# A minibinder against Shewanella dTDP-4-dehydrorhamnose 3,5-epimerase

The target is dTDP-4-dehydrorhamnose 3,5-epimerase from Shewanella, an enzyme of dTDP-rhamnose biosynthesis. The site consists of a target strand with backbone groups available for pairing, together with neighbouring strands and loops. The binder has 63 residues.

Target sequence: MKWINTQLKDVMIFSPRKFIDERGFFMETLRQNTFSDAFTQNNLDVPQLVQENQSRSINNVLRGLHFQQHFPQGKLIRVARGSIFDVAVDIRQGSTTYGQWIGQEISDENGYQMWIPAGFAHGFYVLSDIADVIYKCSQYYRPDDDQTIAWNDPVLNIQWPLKQHLAPLVSDKDNPMLNPKVISFGLKQ

Starting binder: MEHRIFLGVNLPAEDPNYYYILILVYDIETGEERFFALLKDLKTNKLVSEKEITKEEYEKLKQ

This is the structural model for those sequences.
Amino acid sequence: MKWINTQLKDVMIFSPRKFIDERGFFMETLRQNTFSDAFTQNNLDVPQLVQENQSRSINNVLRGLHFQQHFPQGKLIRVARGSIFDVAVDIRQGSTTYGQWIGQEISDENGYQMWIPAGFAHGFYVLSDIADVIYKCSQYYRPDDDQTIAWNDPVLNIQWPLKQHLAPLVSDKDNPMLNPKVISFGLKQ
Amino acid sequence: MEHRIFLGVNLPAEDPNYYYILILVYDIETGEERFFALLKDLKTNKLVSEKEITKEEYEKLKQ
Repeated sequence: MKWINTQLKDVMIFSPRKFIDERGFFMETLRQNTFSDAFTQNNLDVPQLVQENQSRSINNVLRGLHFQQHFPQGKLIRVARGSIFDVAVDIRQGSTTYGQWIGQEISDENGYQMWIPAGFAHGFYVLSDIADVIYKCSQYYRPDDDQTIAWNDPVLNIQWPLKQHLAPLVSDKDNPMLNPKVISFGLKQ
Repeated sequence: MEHRIFLGVNLPAEDPNYYYILILVYDIETGEERFFALLKDLKTNKLVSEKEITKEEYEKLKQ
């Protein structure tokens, strides 16, 4: 098992070790010492994970892109059942990777987890029939601070693996056609 | 696909009517990299062309 640095600054992928036999598998999903070492080895402060959430979404659901403005959250994303295309966008002002995005399939098969630092926007698209997403946060959810950037923002141009000729299923909150509070990332030329 | 990381960045093109989306696809198990340039119309956001490019071309455009 190992923590993998990515080219999107401070985003990391955790690759677990599965112990598989004819009955199923066992894997560790979080070990505090190896988690802490992944951050300190990169000269990063170790986040304190203070809240854990679970969601279940059906096929073709897309959630995001979410961030908290004044109380930003780091998130450790995993999938307990199914598969998603998990996306993070660097929205930190002054970052050398500002406006860049990363996408990775996270599934119960690969067991990958994505660390998304505070100051990123997060979303995912469900590839399987259902997806059970579990994630830990470094800051409490604050609904009055929760913001949404358009999932289909033309400047970000995230290459979602959508079904051909089929719009994703999005909540009213995340739908830029229905919610005027959905943020455009930046069309300023 | 399941071991591949996709990274994307929006960059200006020489022609101001267009912009590039540069895509890096990185396989975390093999270390293999593939690079793509997507040219898009700035006003309509329609895809004009998609080309697999070399690492050298990617690095040049990203600078």

All structures and changes in binding described here are computed, and none has been checked by experiment. Each round mutates the working design, meaning the best variant so far, and is judged against it.

## The target loop around Pro154

Round 1 tests N45H, at a binder loop asparagine that rests against target Pro154. With N45H in place, the binder is predicted to outbind the starting design, and the mutation is kept. Histidine meets the same proline, perhaps offering it a broader surface.

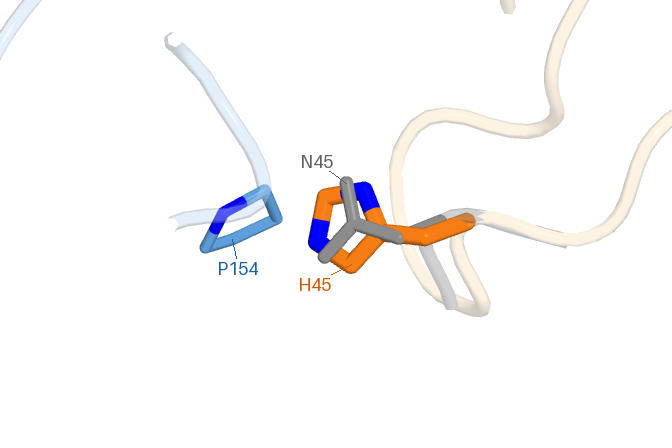
N45H beside target Pro154, with the old side chain in gray, the new one in orange and the target in blue. The close-ups each come from a single predicted structure, whose polar contacts are dashed; the text counts only contacts that most of the models share.

Round 2 makes K40Y in the binder's third strand, where lysine lies against target Asn157 and hydrogen-bonds to it. In this variant, modelled recognition of the target improves, so K40Y joins the working design. Tyrosine still covers Asn157 and now hydrogen-bonds to target Gln159. A rigid ring with a polar tip plausibly suits this pair of amides.

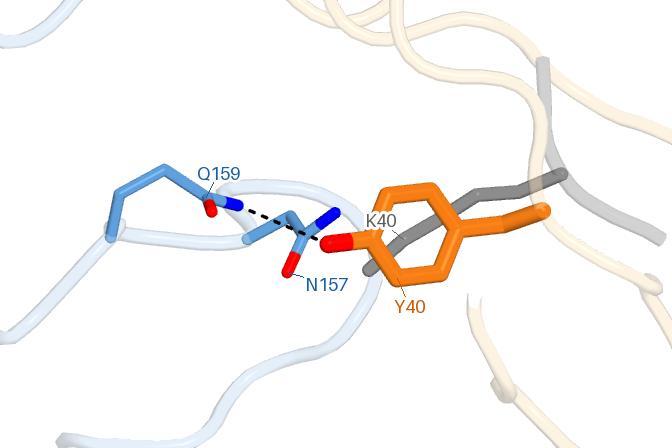
K40Y with target Asn157 and Gln159.

## The paired strand and its neighbours

Round 3 tries N10E in the binder's first strand, where asparagine touches target Val155 and hydrogen-bonds to its backbone. What N10E produces is much weaker predicted binding, and it is dropped. The variant cannot be placed reliably on the target, so its contacts are unknown. One likely problem is that a carboxylate cannot donate a hydrogen bond as the amide can.

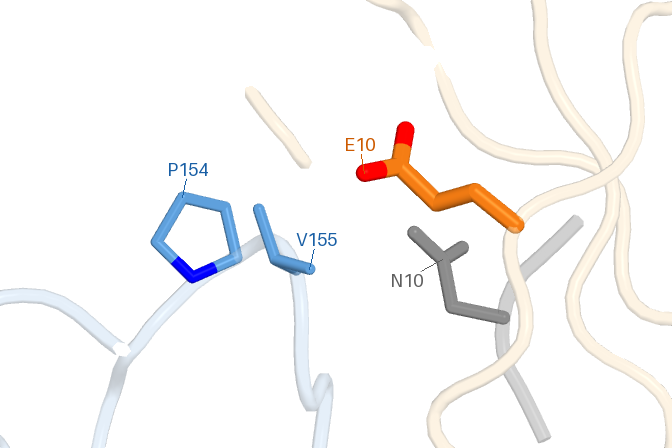
N10E laid onto the earlier design's pose, with target Pro154 and Val155.

Round 4 introduces L7Q on the same strand, replacing a leucine that nestles against target Gln7, Leu8 and Ile102. Computed recognition is poorer, and leucine stays. The new glutamine hydrogen-bonds to target Gln100, and binder Tyr19 gains a bond to the backbone of target Pro154, but the Ile102 contact disappears. The added bonds apparently do not repay the lost nonpolar packing.

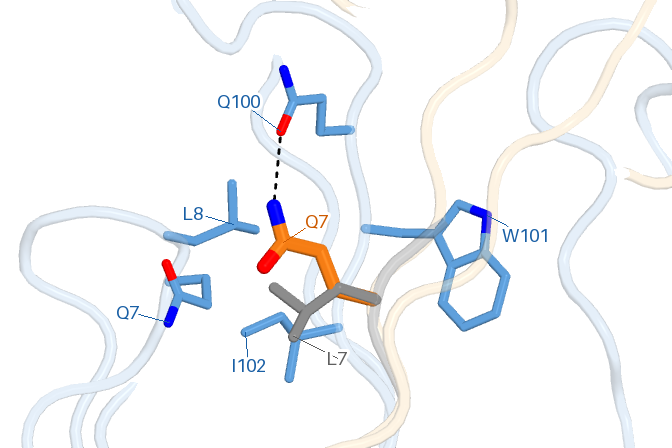
L7Q with target Gln7, Leu8, Gln100 and Ile102.

Round 5 makes I21M in the binder's second strand, where isoleucine leans on target Asn157. According to the structural model, binding is essentially unaffected, so isoleucine remains. Methionine also reaches target Trp101, and binder Asn10 gains a bond to the backbone of target Pro154. The cost of ordering a flexible side chain may offset these additions.

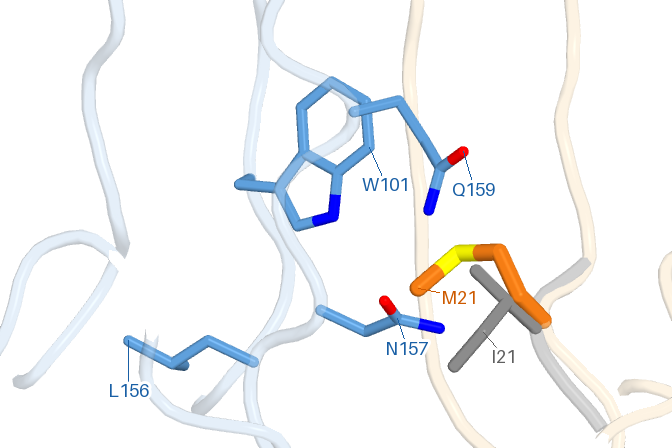
I21M among target Trp101, Leu156, Asn157 and Gln159.

Round 6 tests Y40H, replacing the binder tyrosine that spans target Asn157 and Gln159. The variant shows poorer predicted binding and is set aside. Histidine hydrogen-bonds to Asn157 but loses both the packing and the Gln159 bond. Lysine also bonds to Asn157, so tyrosine's advantage over both may lie in engaging the two amides together.

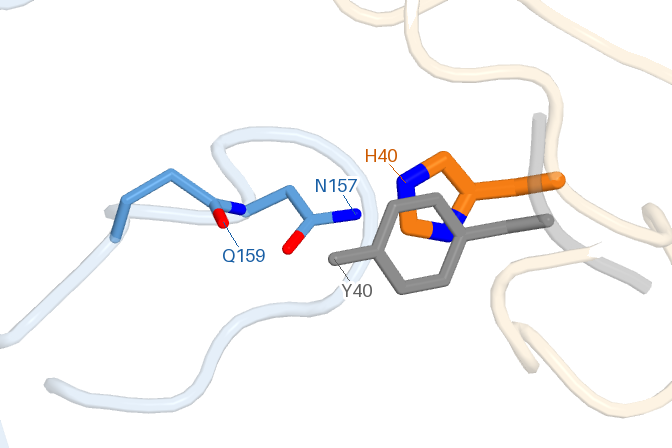
Y40H with target Asn157 and Gln159.

## Along the target strand from Trp101 to Glu105

Round 7 tries G8V, at a binder glycine whose backbone hydrogen-bonds to that of target Trp101. With G8V in place, the modelled binder underperforms the working design, and glycine is retained. The pose shifts: valine contacts target Phe85, Trp101 and Gln159, and its backbone pairs with target Gly103 instead. Binder Arg4 gains a salt bridge to target Glu105, while binder Glu2, His3 and Ile5 lose their respective contacts with target Asn110, Tyr112 and Ile102. The branched side chain probably fits poorly in the original strand alignment.

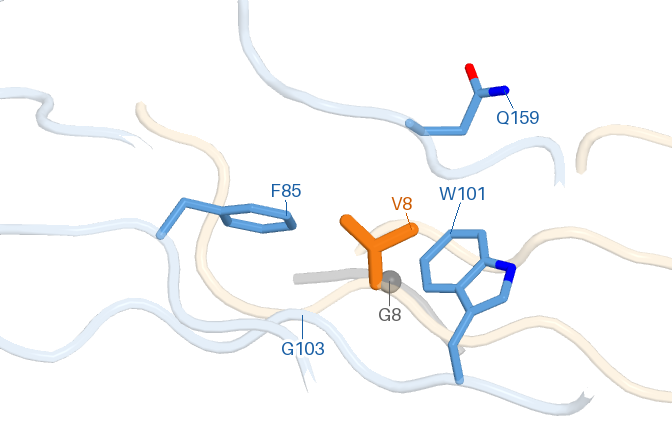
G8V with the old binder laid onto the new pose, showing target Phe85, Trp101, Gly103 and Gln159.

Round 8 combines G8V/L24H, changing that glycine opposite target Trp101 and a second-strand leucine that touches target Gln7. Predicted recognition is far poorer than in the working design, and neither mutation is kept. Here valine preserves the Trp101 backbone bond and presses against that residue, while histidine still meets Gln7. However, binder Leu7 loses target Ile102, and binder Ile23 loses Trp101. Comparison with G8V alone suggests that L24H adds a penalty, at least alongside valine.

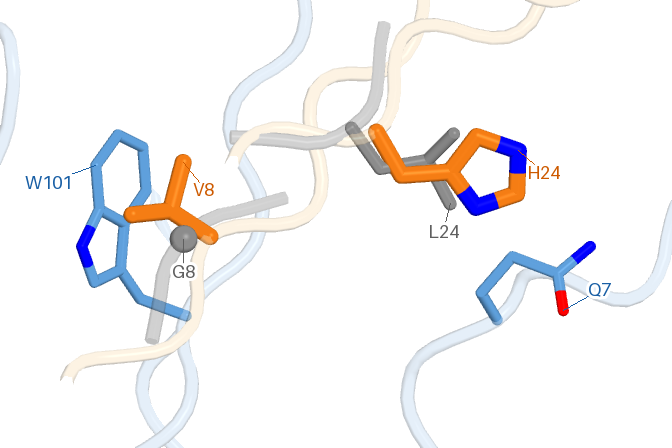
G8V/L24H with target Gln7 and Trp101.

Round 9 makes R4K/H45N. Binder Arg4 only grazes target Gly103 and Gln104, while binder His45, here returned to asparagine, rests on target Pro154. The pair produces tighter computed binding, and both mutations go forward. Lysine makes only glancing contact with target Gly103, Gln104 and Glu105, and asparagine still meets Pro154, so the contacts do not explain the gain. Round 1 favors histidine in an earlier background, but neither mutation is tested alone in this one.

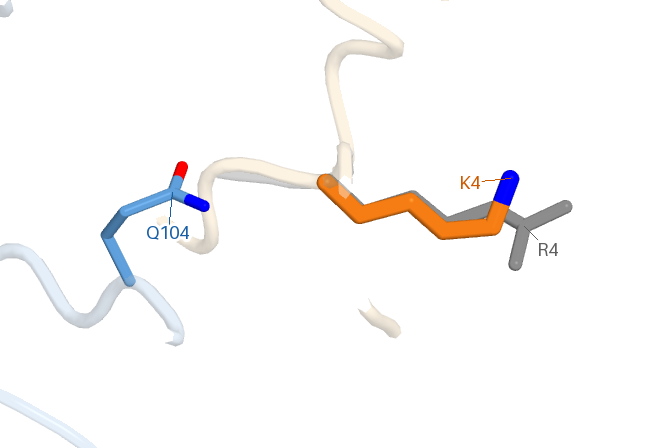
R4K beside target Gln104.

Round 10 tests G8S, adding a small polar side chain to the binder glycine paired with target Trp101. Recognition in the model is much poorer, and the mutation is discarded. Serine keeps the backbone pairing and adds packing and hydrogen bonds to Trp101, yet binder Val9 and Asn10 no longer lie against target Gln100 and Val155, respectively. Even a small side chain seems to disturb the surrounding fit.

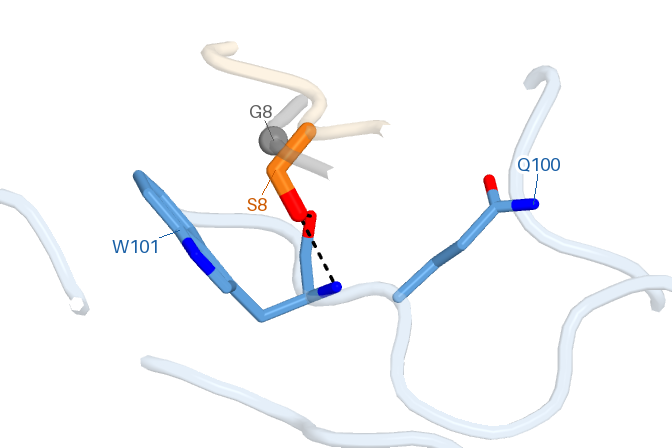
G8S with target Gln100 and Trp101.

## The margins of the interface

Round 11 makes I28N in a binder loop, where isoleucine sits against target Tyr112. According to the model, I28N decreases binding, so isoleucine stays. Asparagine hydrogen-bonds to the tyrosine instead, and binder Ile5 loses its backbone bond to target Gln104. The aromatic ring is probably better served by a nonpolar partner at this position.

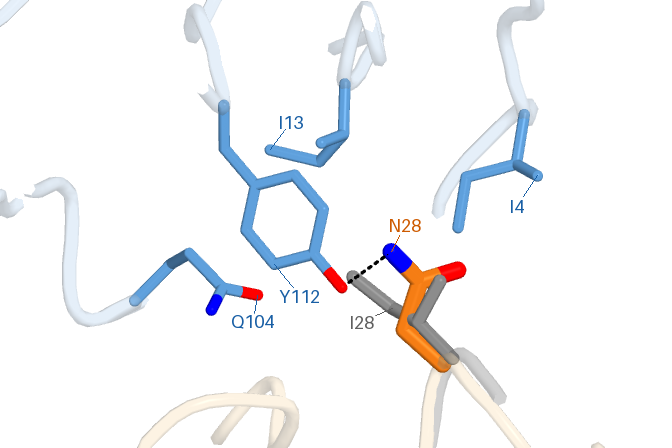
I28N with target Ile4, Ile13, Gln104 and Tyr112.

Round 12 tries L11V, at a first-strand binder leucine with no lasting target contact. The variant shows better predicted binding and becomes the working design. Valine has no consistent contact either, leaving the gain without a direct explanation. Its preference for strand conformations may help steady the segment that pairs with the target.

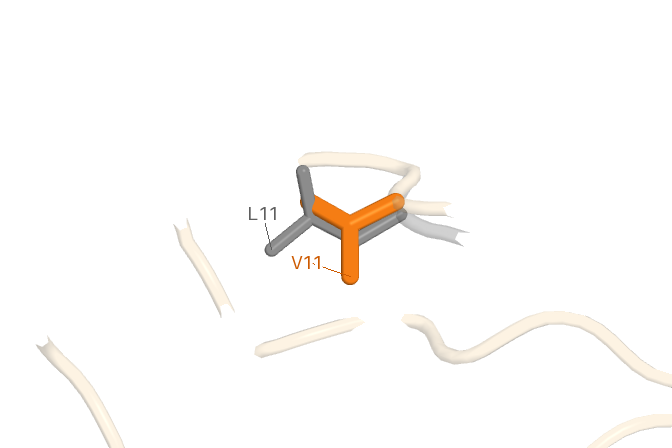
L11V, with no target residue near enough to be drawn.

Round 13 introduces E2D, at a binder loop glutamate that makes backbone hydrogen bonds to target Gln104 and Asn110. With E2D in place, the binder is predicted to roughly match the working design, which keeps glutamate. Aspartate preserves both bonds, although its charge lies near the likewise negative target Glu105. Bonds made through the backbone presumably depend little on side-chain length.

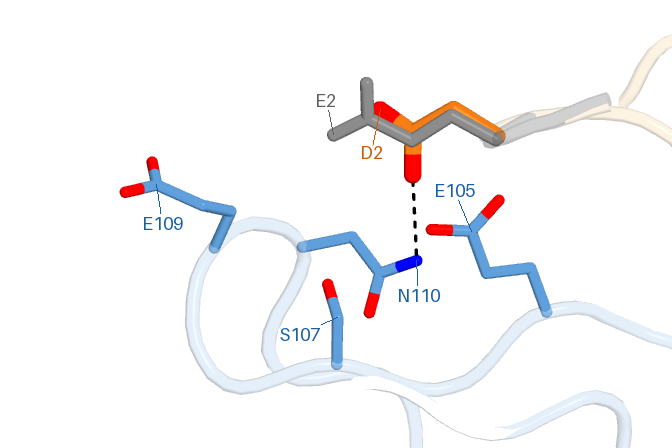
E2D with target Glu105, Ser107, Glu109 and Asn110.

## The binder's first strand

Round 14 tests N10P, replacing the binder asparagine bonded to the backbone of target Val155. Computed recognition is about equal to that of the working design, and asparagine remains. Proline gives up the bond but fits against target Gly99, Val155 and Leu156, while binder Ile21 reaches target Trp101. Packing appears able to substitute for the bond, without introducing glutamate's charge.

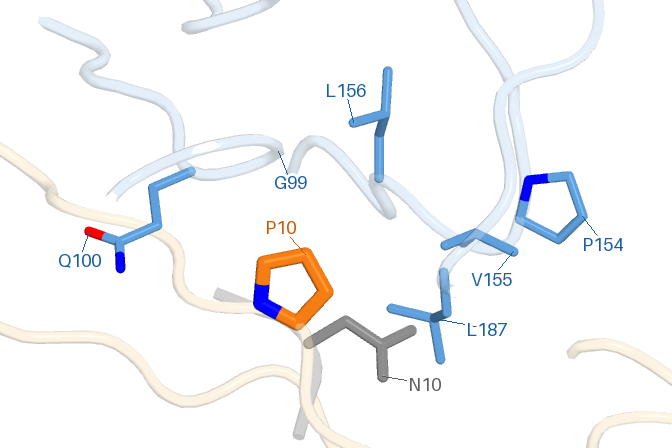
N10P with target Gly99, Val155, Leu156 and their neighbours.

Round 15 makes L7Y, at the binder leucine touching target Gln7, Leu8 and Ile102. What L7Y produces is essentially unaltered predicted binding, and it is not adopted. Tyrosine keeps those partners, adds target Thr6 and bonds to the Gln7 backbone, while binder Glu33 loses its bond to Gln7. Unlike glutamine, tyrosine preserves the Ile102 contact, which may be why it is tolerated.

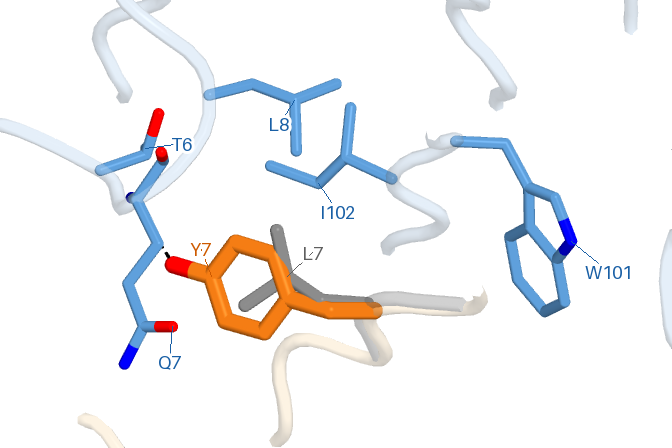
L7Y with target Thr6, Gln7, Leu8 and Ile102.

Round 16 applies G8S to the working design now carrying L11V, with binder Gly8 still paired to target Trp101. The variant shows far poorer modelled binding, and glycine stays. Serine again adds bonds and packing to Trp101, but this time binder Glu33 loses target Gln7 and binder Leu38 loses target Gln159. The losses differ from those in round 10, yet both suggest that making room for a side chain here costs contacts elsewhere.

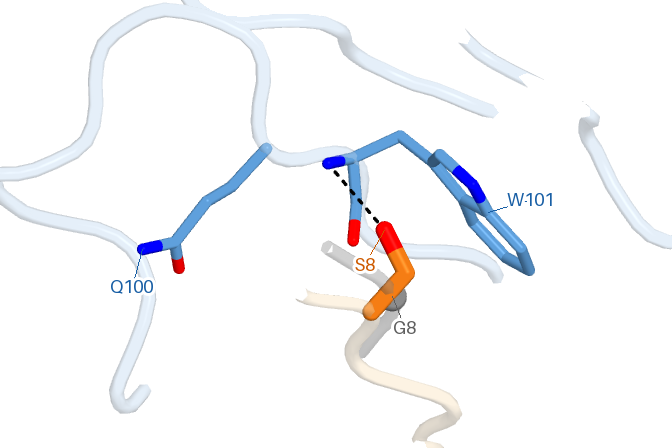
G8S beside target Gln100 and Trp101.

## The whole interface

The best design comes from round 12 and carries R4K/L11V/K40Y, with position 45 back at its starting asparagine. Its predicted binding is far better than that of the start, and its interface is modelled with confidence.

Final binder: MEHKIFLGVNVPAEDPNYYYILILVYDIETGEERFFALLYDLKTNKLVSEKEITKEEYEKLKQ

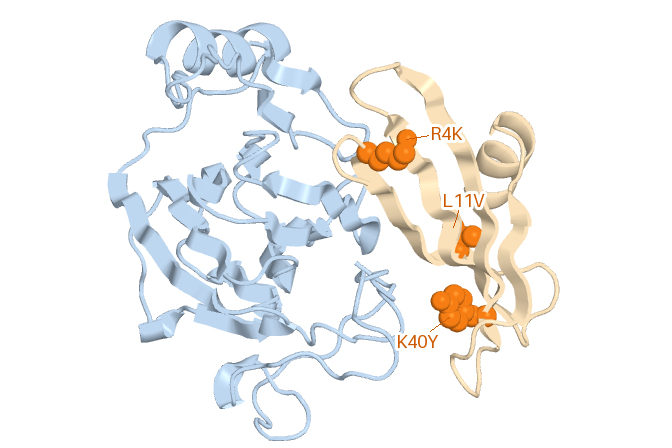
The final complex, with the target in pale blue, the binder in pale orange and side chains that differ from the start as orange spheres.

The predictions favor a binder strand whose backbone bonds through Ile5, Phe6 and Gly8 to target Gln104, Gly103 and Trp101, with glycine preferred at position 8. Around that pairing, they favor a large hydrophobic or aromatic residue at binder position 7 for target Ile102, a nonpolar one at 28 for target Tyr112, and tyrosine at 40 for target Asn157 and Gln159. Valine is preferred to leucine at 11 despite making no steady contact, and lysine at 4 is supported only together with asparagine at 45.

Binder position 10 accepts asparagine or proline, 21 isoleucine or methionine, and 2 either acidic residue. The predictions argue against valine or serine at 8, glutamate at 10, histidine at 40 and possibly at 24, and trading nonpolar packing for an amide's hydrogen bond at 7 or 28.